Edits to a minibinder against a catechol 2,3-dioxygenase-like enzyme

The starting design is a helical minibinder of 78 residues that lies across several strands and adjoining loops of its target, a catechol 2,3-dioxygenase-like lactoylglutathione lyase family enzyme. All structures and effects described here come from computation, not from experiment.

Target sequence: MSIFTHICLGTNDLPRARRFYDAALAPLGIRNLGDFGDQGIAYGHALAELLILRPLDGAPASAANGGTVSFKAPGRDAVRAFHRAGLACGGSDAGAPGPRGAVEHAFGAYLRDPDGNKICAYCFGAND

Starting design: SEARRRFLVAAHISILAGRATREDFRRYREVVRRIAEATPWREFSDQERAMALWLGEALSADSGDPSLAELVERRARQ

Backbone model:
Amino acid sequence: MSIFTHICLGTNDLPRARRFYDAALAPLGIRNLGDFGDQGIAYGHALAELLILRPLDGAPASAANGGTVSFKAPGRDAVRAFHRAGLACGGSDAGAPGPRGAVEHAFGAYLRDPDGNKICAYCFGAND
Amino acid sequence: SEARRRFLVAAHISILAGRATREDFRRYREVVRRIAEATPWREFSDQERAMALWLGEALSADSGDPSLAELVERRARQ
Repeated sequence: MSIFTHICLGTNDLPRARRFYDAALAPLGIRNLGDFGDQGIAYGHALAELLILRPLDGAPASAANGGTVSFKAPGRDAVRAFHRAGLACGGSDAGAPGPRGAVEHAFGAYLRDPDGNKICAYCFGAND
Repeated sequence: SEARRRFLVAAHISILAGRATREDFRRYREVVRRIAEATPWREFSDQERAMALWLGEALSADSGDPSLAELVERRARQ
């Protein structure tokens, strides 16, 4: 059970962010749950867990330096598909799929979304 | 229906994002009550069911009147 009710990431271009997140998150089994007008999109399994929002104050969205949102992946192929789909749909590379650090079986990939937010997908199982 | 799903999602997001106004809370209570009273529960998708339950609880907490949460929970058992 997560400690988060939800996470919000800002966008300056909601259609562009939708294109990216729909593509990148689908391989992870994370669904587009729908929109709140022109202000935001929700992603999750049943309830919203990630919101992509225009900033409430109307100022430009910016990416927090050092902030990374990590998504659970069901396996290494999903991590690879996450990375490939995000690159194809407006994201940029922030770390190719591969083994990560000292944690045995950790396999992850990193992207920046079109607004510069850093995200990743990880799986930790010995099985692929 | 698609219109029901879009309403539930928008209400869920607006409350979660802290963007729902006092008038929105009143309107959401009215609409969610009508949905819960009128809709055969087995016609709800898993998403709609989860959002209706979440909204019933959130809207009841806001109003201080548990009747909406109780209605939605009762319908969920049918």

On the binder's first helix, R5 hydrogen-bonds to the backbone of target L33, V9 rests on target L33 and G34, and H12 meets target L47 and the backbone of A48. Binder I13, S14, L16 and A17 cover a largely nonpolar patch that includes target F36, A42, L51 and L53. In the following loop, binder R19 combines packing with hydrogen bonds. From the third helix, binder Q47 and M51 contact target L33, while binder A50 and W54 contact target L47. Each candidate is made from the best design so far, called the parent, and edited positions always belong to the binder.

The short version for A to L at position 10 with A to L at position 17: likely worse binding. Both leucines reach target F36, and binder L17 adds target L51 while keeping L53. However, binder I13, L16 and R19 lose their packing against target D35, L51 and L53, respectively. The added bulk may displace neighbors that already fit.

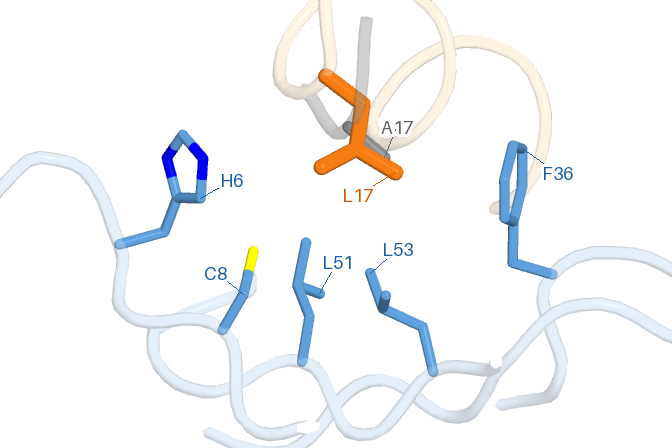
A to L at position 17 near target F36, L51 and L53, with the old side chain in gray, the new one in orange and target residues in blue. The close-ups each come from a single predicted structure, whose polar contacts are dashed; only those that persist from model to model count as bonds in the text.

When it comes to A to G at position 10 with L to K at position 16, predicted binding stays about where it was. Position 10 only grazes the target either way. Lysine gives up leucine's packing on target H6 and L51 but hydrogen-bonds to the backbones of target T5 and A48, and binder M51 gains target L47. These changes may offset one another, and the parent is retained.

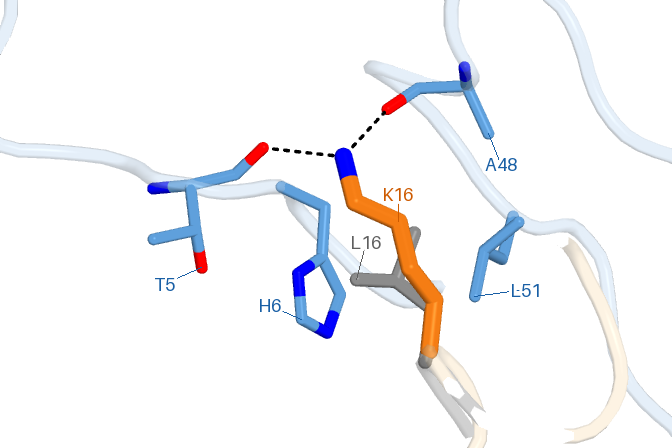
L to K at position 16, with target T5, H6, A48 and L51.

For this binder, V to G at position 9 with L to H at position 16 is predicted to hinder binding severely. The parent's valine covers target L33 and G34, and its leucine covers target H6 and L51, but the candidate cannot be placed reliably on the target. Glycine removes a side chain and tends to loosen helices, while histidine is more polar than leucine; either could contribute.

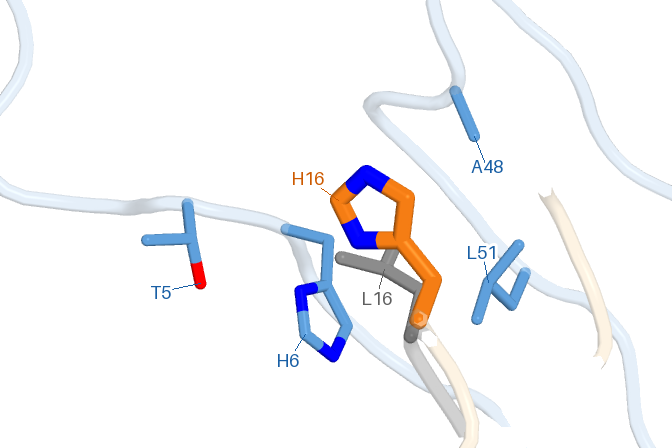
L to H at position 16, with target T5, H6, A48 and L51.

The pairing of D to E at position 46 and E to R at position 73 is computed to be favorable for binding. These positions, in the third and fourth helices, make no lasting target contact before or after, and binder L16 loses its packing on target L51. The contacts do not explain the gain. Both edits are carried forward in the new parent.

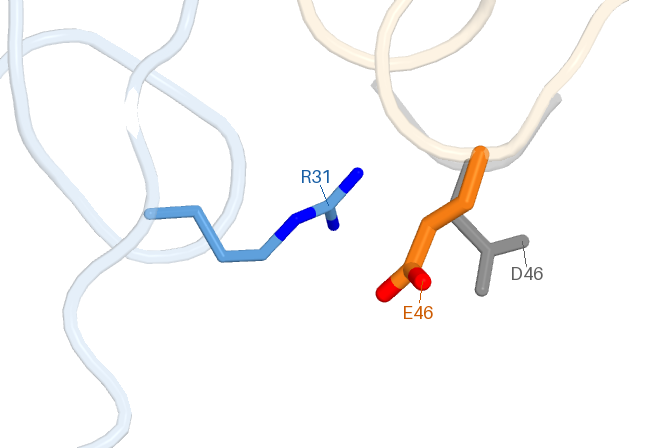
D to E at position 46, with target R31.

In short, S to I at position 14 with L to S at position 16 gives weaker predicted binding. Isoleucine touches target F36, as serine did. Position 16 keeps its backbone hydrogen bond to target H6 but no longer packs against it, plausibly because serine is too short. Binder R5 also loses its bond to target L33, and binder V9 slips off target G34.

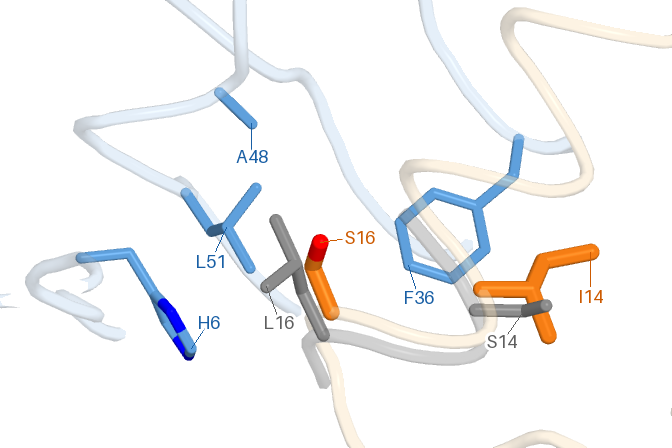
L to S at position 16 and S to I at position 14, with target H6, F36, A48 and L51.

With V to Y at position 9 and A to L at position 17, modelled binding gets worse. Tyrosine extends to target D35 and A42 and hydrogen-bonds to the backbones of G34 and D35, while leucine exchanges target L53 for F36 and L51. Meanwhile, binder R5 loses its bond to target L33, and binder I13 and S14 leave target A42 and F36, respectively. Larger residues again appear to gain contacts at their neighbors' expense.

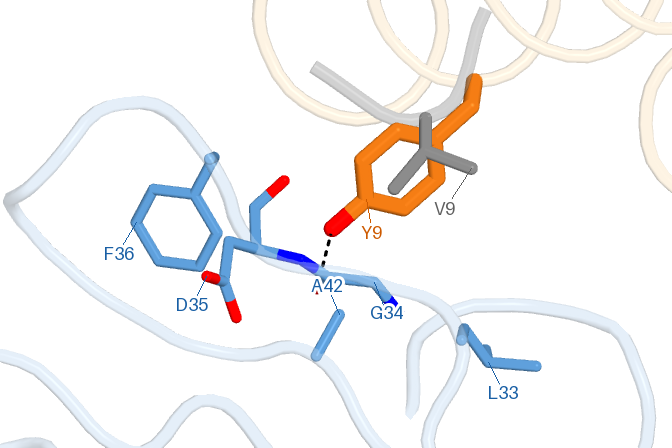
V to Y at position 9, with target L33, G34, D35 and A42.

For this binder, S to W at position 14 with A to E at position 17 is expected to hinder binding greatly. Tryptophan spreads from target F36 to Q39. Glutamate leaves target L53, lies against L51 and hydrogen-bonds to H6, which loses its bond to the backbone of binder L16. Binder V9 and R19 lose packing too. A charge on this nonpolar patch may be costly, as may the large ring.

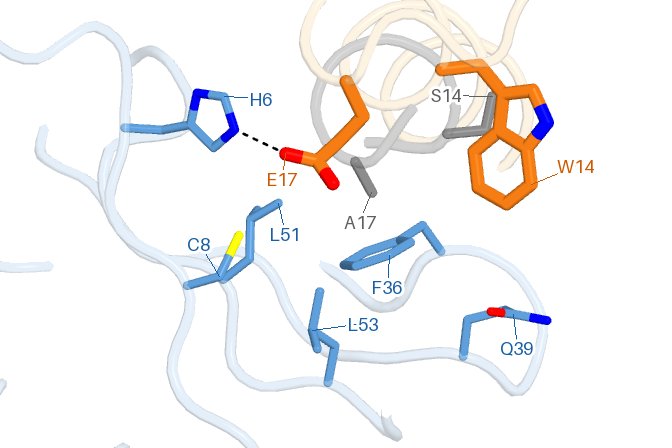
A to E at position 17 and S to W at position 14, with target H6, F36, Q39, L51 and L53.

Combining R to M at position 5 with A to L at position 10 is strongly unfavorable for predicted binding. No dependable binding geometry emerges, so the new contacts are unknown. Methionine cannot reproduce an arginine side chain's hydrogen bond to the backbone of target L33, and leucine may crowd target D35 and F36, which alanine only brushes. The two effects cannot be separated.

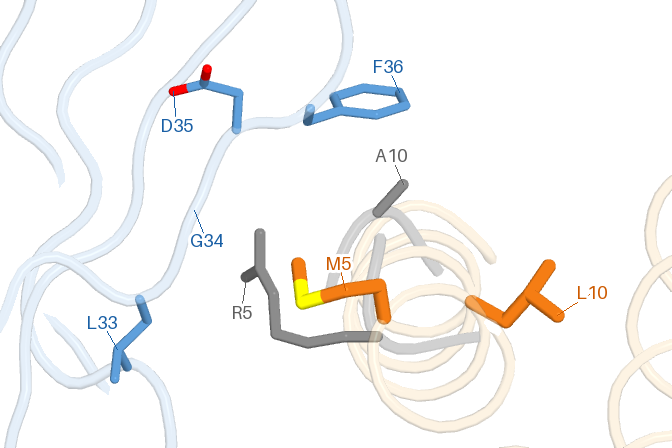
R to M at position 5 and A to L at position 10, laid onto the parent's pose beside target L33, G34, D35 and F36.

The short version for I to D at position 13 with R to I at position 19: likely much worse binding. The model finds no convincing placement for this candidate. Aspartate puts a negative charge where isoleucine lay against target D35, F36, A42 and L51, an acidic and nonpolar setting that probably suits it poorly. At position 19, isoleucine lacks arginine's hydrogen-bonding group.

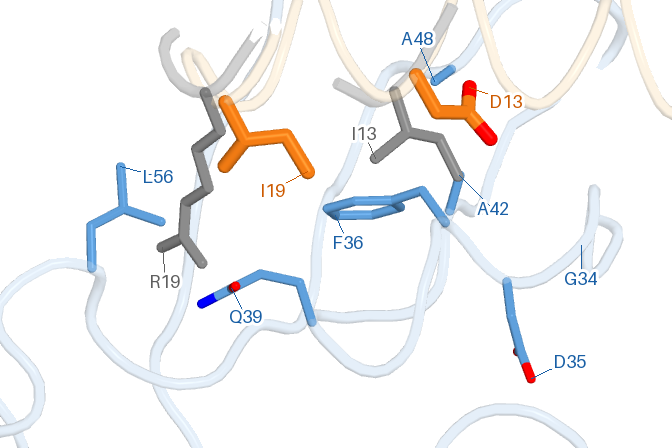
R to I at position 19 and I to D at position 13, with target D35, F36, Q39, A42 and L56.

When it comes to S to L at position 14 alone, predicted binding gets worse. Leucine contacts target F36, as serine does, but binder R19 loses its contact with that ring. In this parent, binder I13 also presses on target F36, so there may be too little room around it for another large side chain.

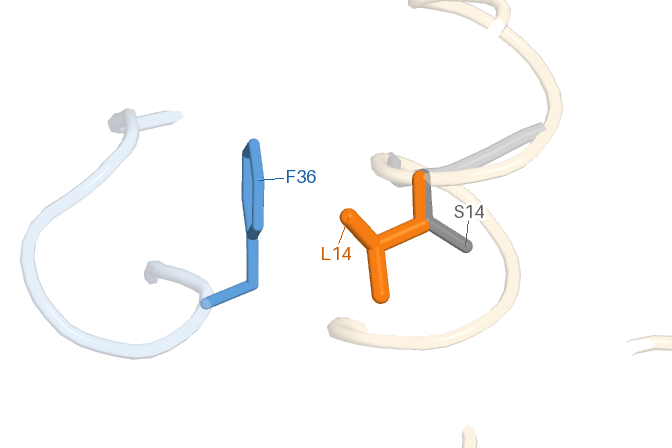
S to L at position 14, with target F36.

For this binder, V to N at position 9 with Q to M at position 47 sharply hinders computed binding. Asparagine replaces valine's packing on target L33 and G34 with a hydrogen bond to the L33 backbone. Methionine loses glutamine's bond to that backbone and lies against target R31 and L33. The result suggests that the polar and nonpolar roles around target L33 cannot simply be exchanged.

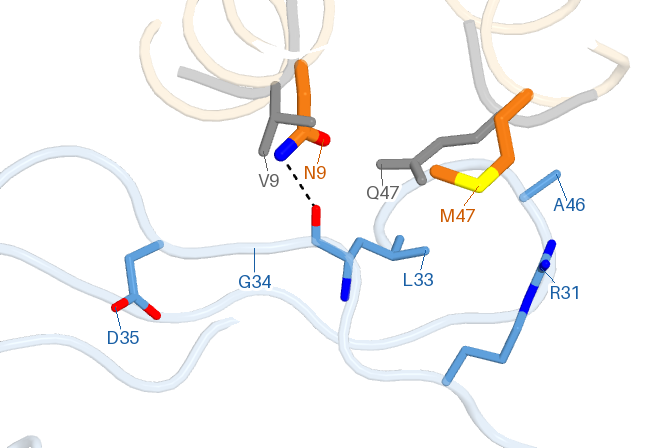
Q to M at position 47 and V to N at position 9, with target R31, L33 and G34.

On its own, R to I at position 19 is predicted to be highly unfavorable for binding. Isoleucine still touches target F36 and L56, but contact with target L53 disappears, along with the hydrogen bonds to target Q39 and the backbone of R54. Arginine's reach and polar tip appear to supply something that a short nonpolar side chain cannot.

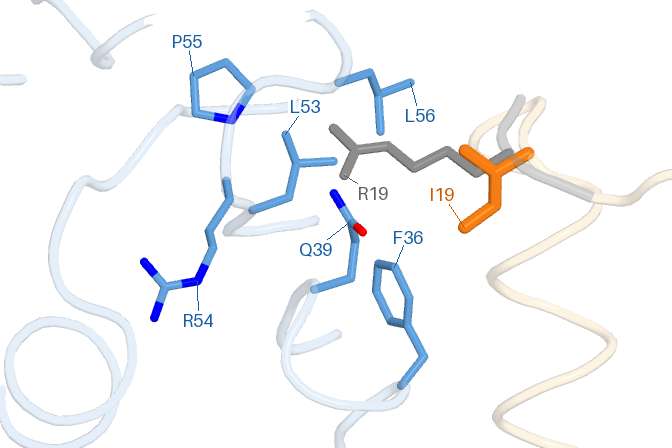
R to I at position 19, with target F36, Q39, L53, R54 and L56.

The short version for I to A at position 13: likely better binding. Alanine keeps target F36 but gives up D35, A42 and L51. Binder A17 now reaches target F36, while binder S14 and R19 ease away from it. Lost packing does not itself explain a gain, although a small, helix-favoring residue may let the helix settle more comfortably. This candidate becomes the parent.

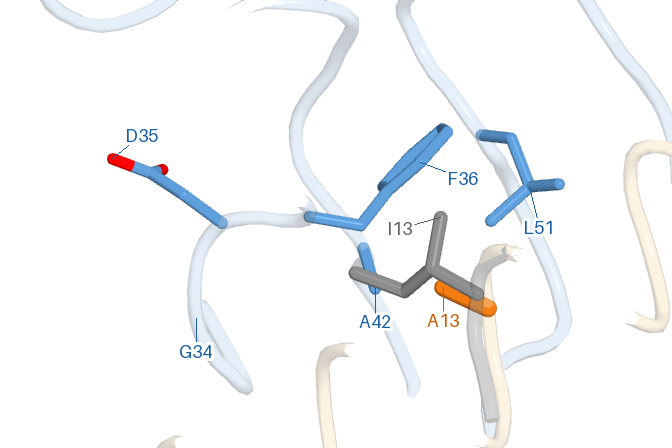
I to A at position 13, with target D35, F36, A42 and L51.

With Y to F at position 28, modelled binding stays essentially where it was. This second-helix position has no persistent contact with the target as either residue, so removing the hydroxyl group presumably matters little to the interface. The edit is not kept.

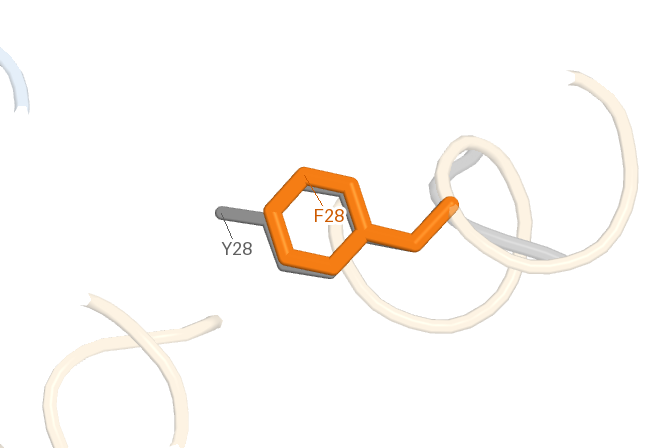
Y to F at position 28, with no target residue near enough to be drawn.

For this binder, R to E at position 27 is predicted to be roughly binding-neutral. The edit reverses a charge on the second helix, but neither side chain engages the target steadily, which is consistent with the lack of effect. The parent is unchanged.

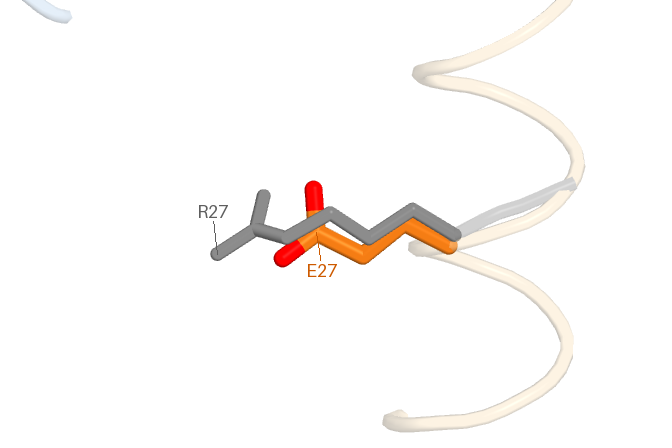
R to E at position 27, with no target residue within drawing range.

Together, S to L at position 14 and R to Q at position 22 are favorable for predicted binding. Leucine rests against target F36, which serine only skims in this parent, and binder A17 leaves the ring. Position 22, in the second helix, has no stable target contact in either form. The same leucine was unfavorable beside binder I13, so A13 may have made room for it, but a contribution from Q22 cannot be excluded. Both edits pass into the parent.

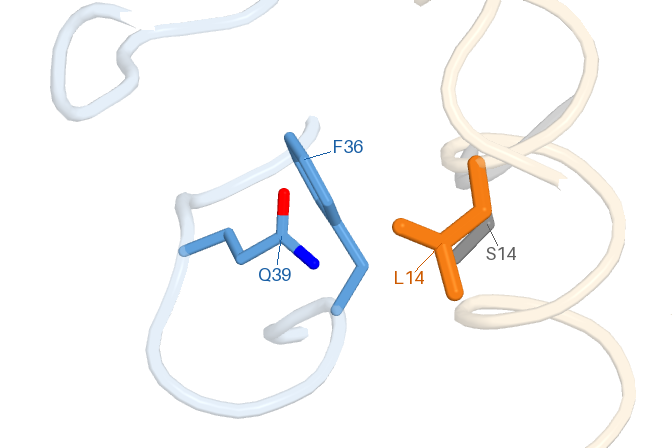
S to L at position 14, with target F36 and Q39.

In short, H to M at position 12 with L to P at position 14 gives far weaker predicted binding. Methionine preserves packing on target L47 and A48 but loses histidine's hydrogen bond to the A48 backbone. Proline still touches target F36, yet may distort the first helix. Binder Q47 loses its bond to target L33, and binder M51 its packing there, so the disturbance extends to the third helix. Neither edit is kept.

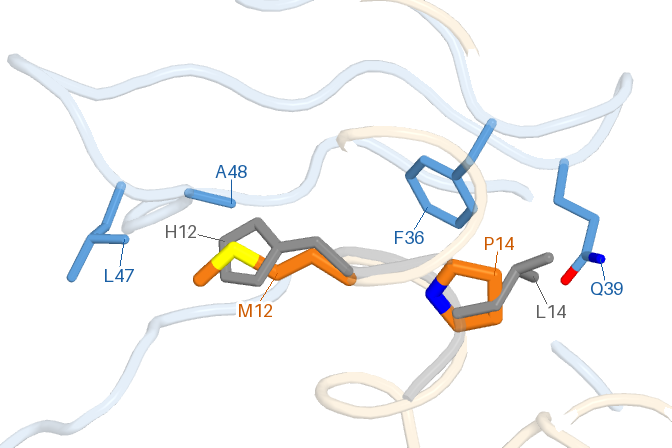
H to M at position 12 and L to P at position 14, with target F36, Q39, L47 and A48.

The best design overall carries I to A at position 13, S to L at position 14, R to Q at position 22, D to E at position 46 and E to R at position 73. It is predicted to bind far better than the starting design, and its interface is modelled with confidence.

Final design: SEARRRFLVAAHALILAGRATQEDFRRYREVVRRIAEATPWREFSEQERAMALWLGEALSADSGDPSLAELVRRRARQ

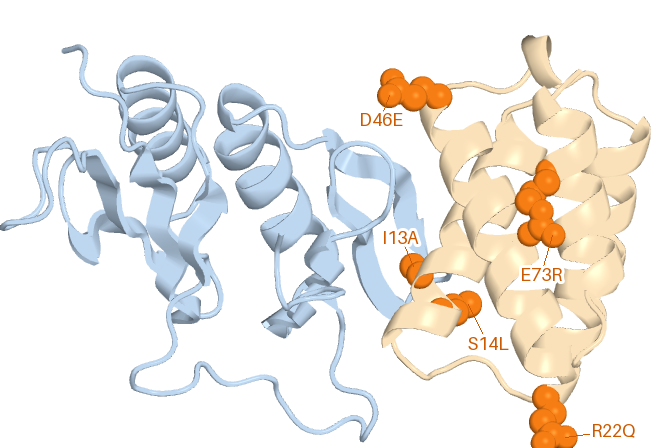
The whole final complex, with the target in pale blue, the binder in pale orange and side chains that differ from the start as orange spheres.

The predictions favor a binder whose first helix presents a compact nonpolar face: valine at position 9 against target L33 and G34, and small residues at positions 10, 13 and 17 near target F36. Leucine at position 14 is favored in the company of binder A13 and Q22, but not in the earlier setting with I13 and R22. Binder A50, M51 and W54 add nonpolar contact with target A46, L47 and L33, although no candidate tests them.

Around this face, the predictions favor side chains that hydrogen-bond to the target backbone. The clearest case is binder R19, which reaches the backbone of target R54 and also bonds to Q39. Binder R5 and Q47 at target L33, and binder H12 at target A48, appear to play similar roles, though each is changed only alongside another edit. Position 16, beside target H6, seems to accept either leucine or lysine. The candidates to avoid are those that remove these hydrogen bonds, add bulk that displaces neighboring contacts, place acidic residues on the nonpolar patch, or put glycine at position 9 or proline at position 14, bearing in mind that most of this evidence comes from paired edits.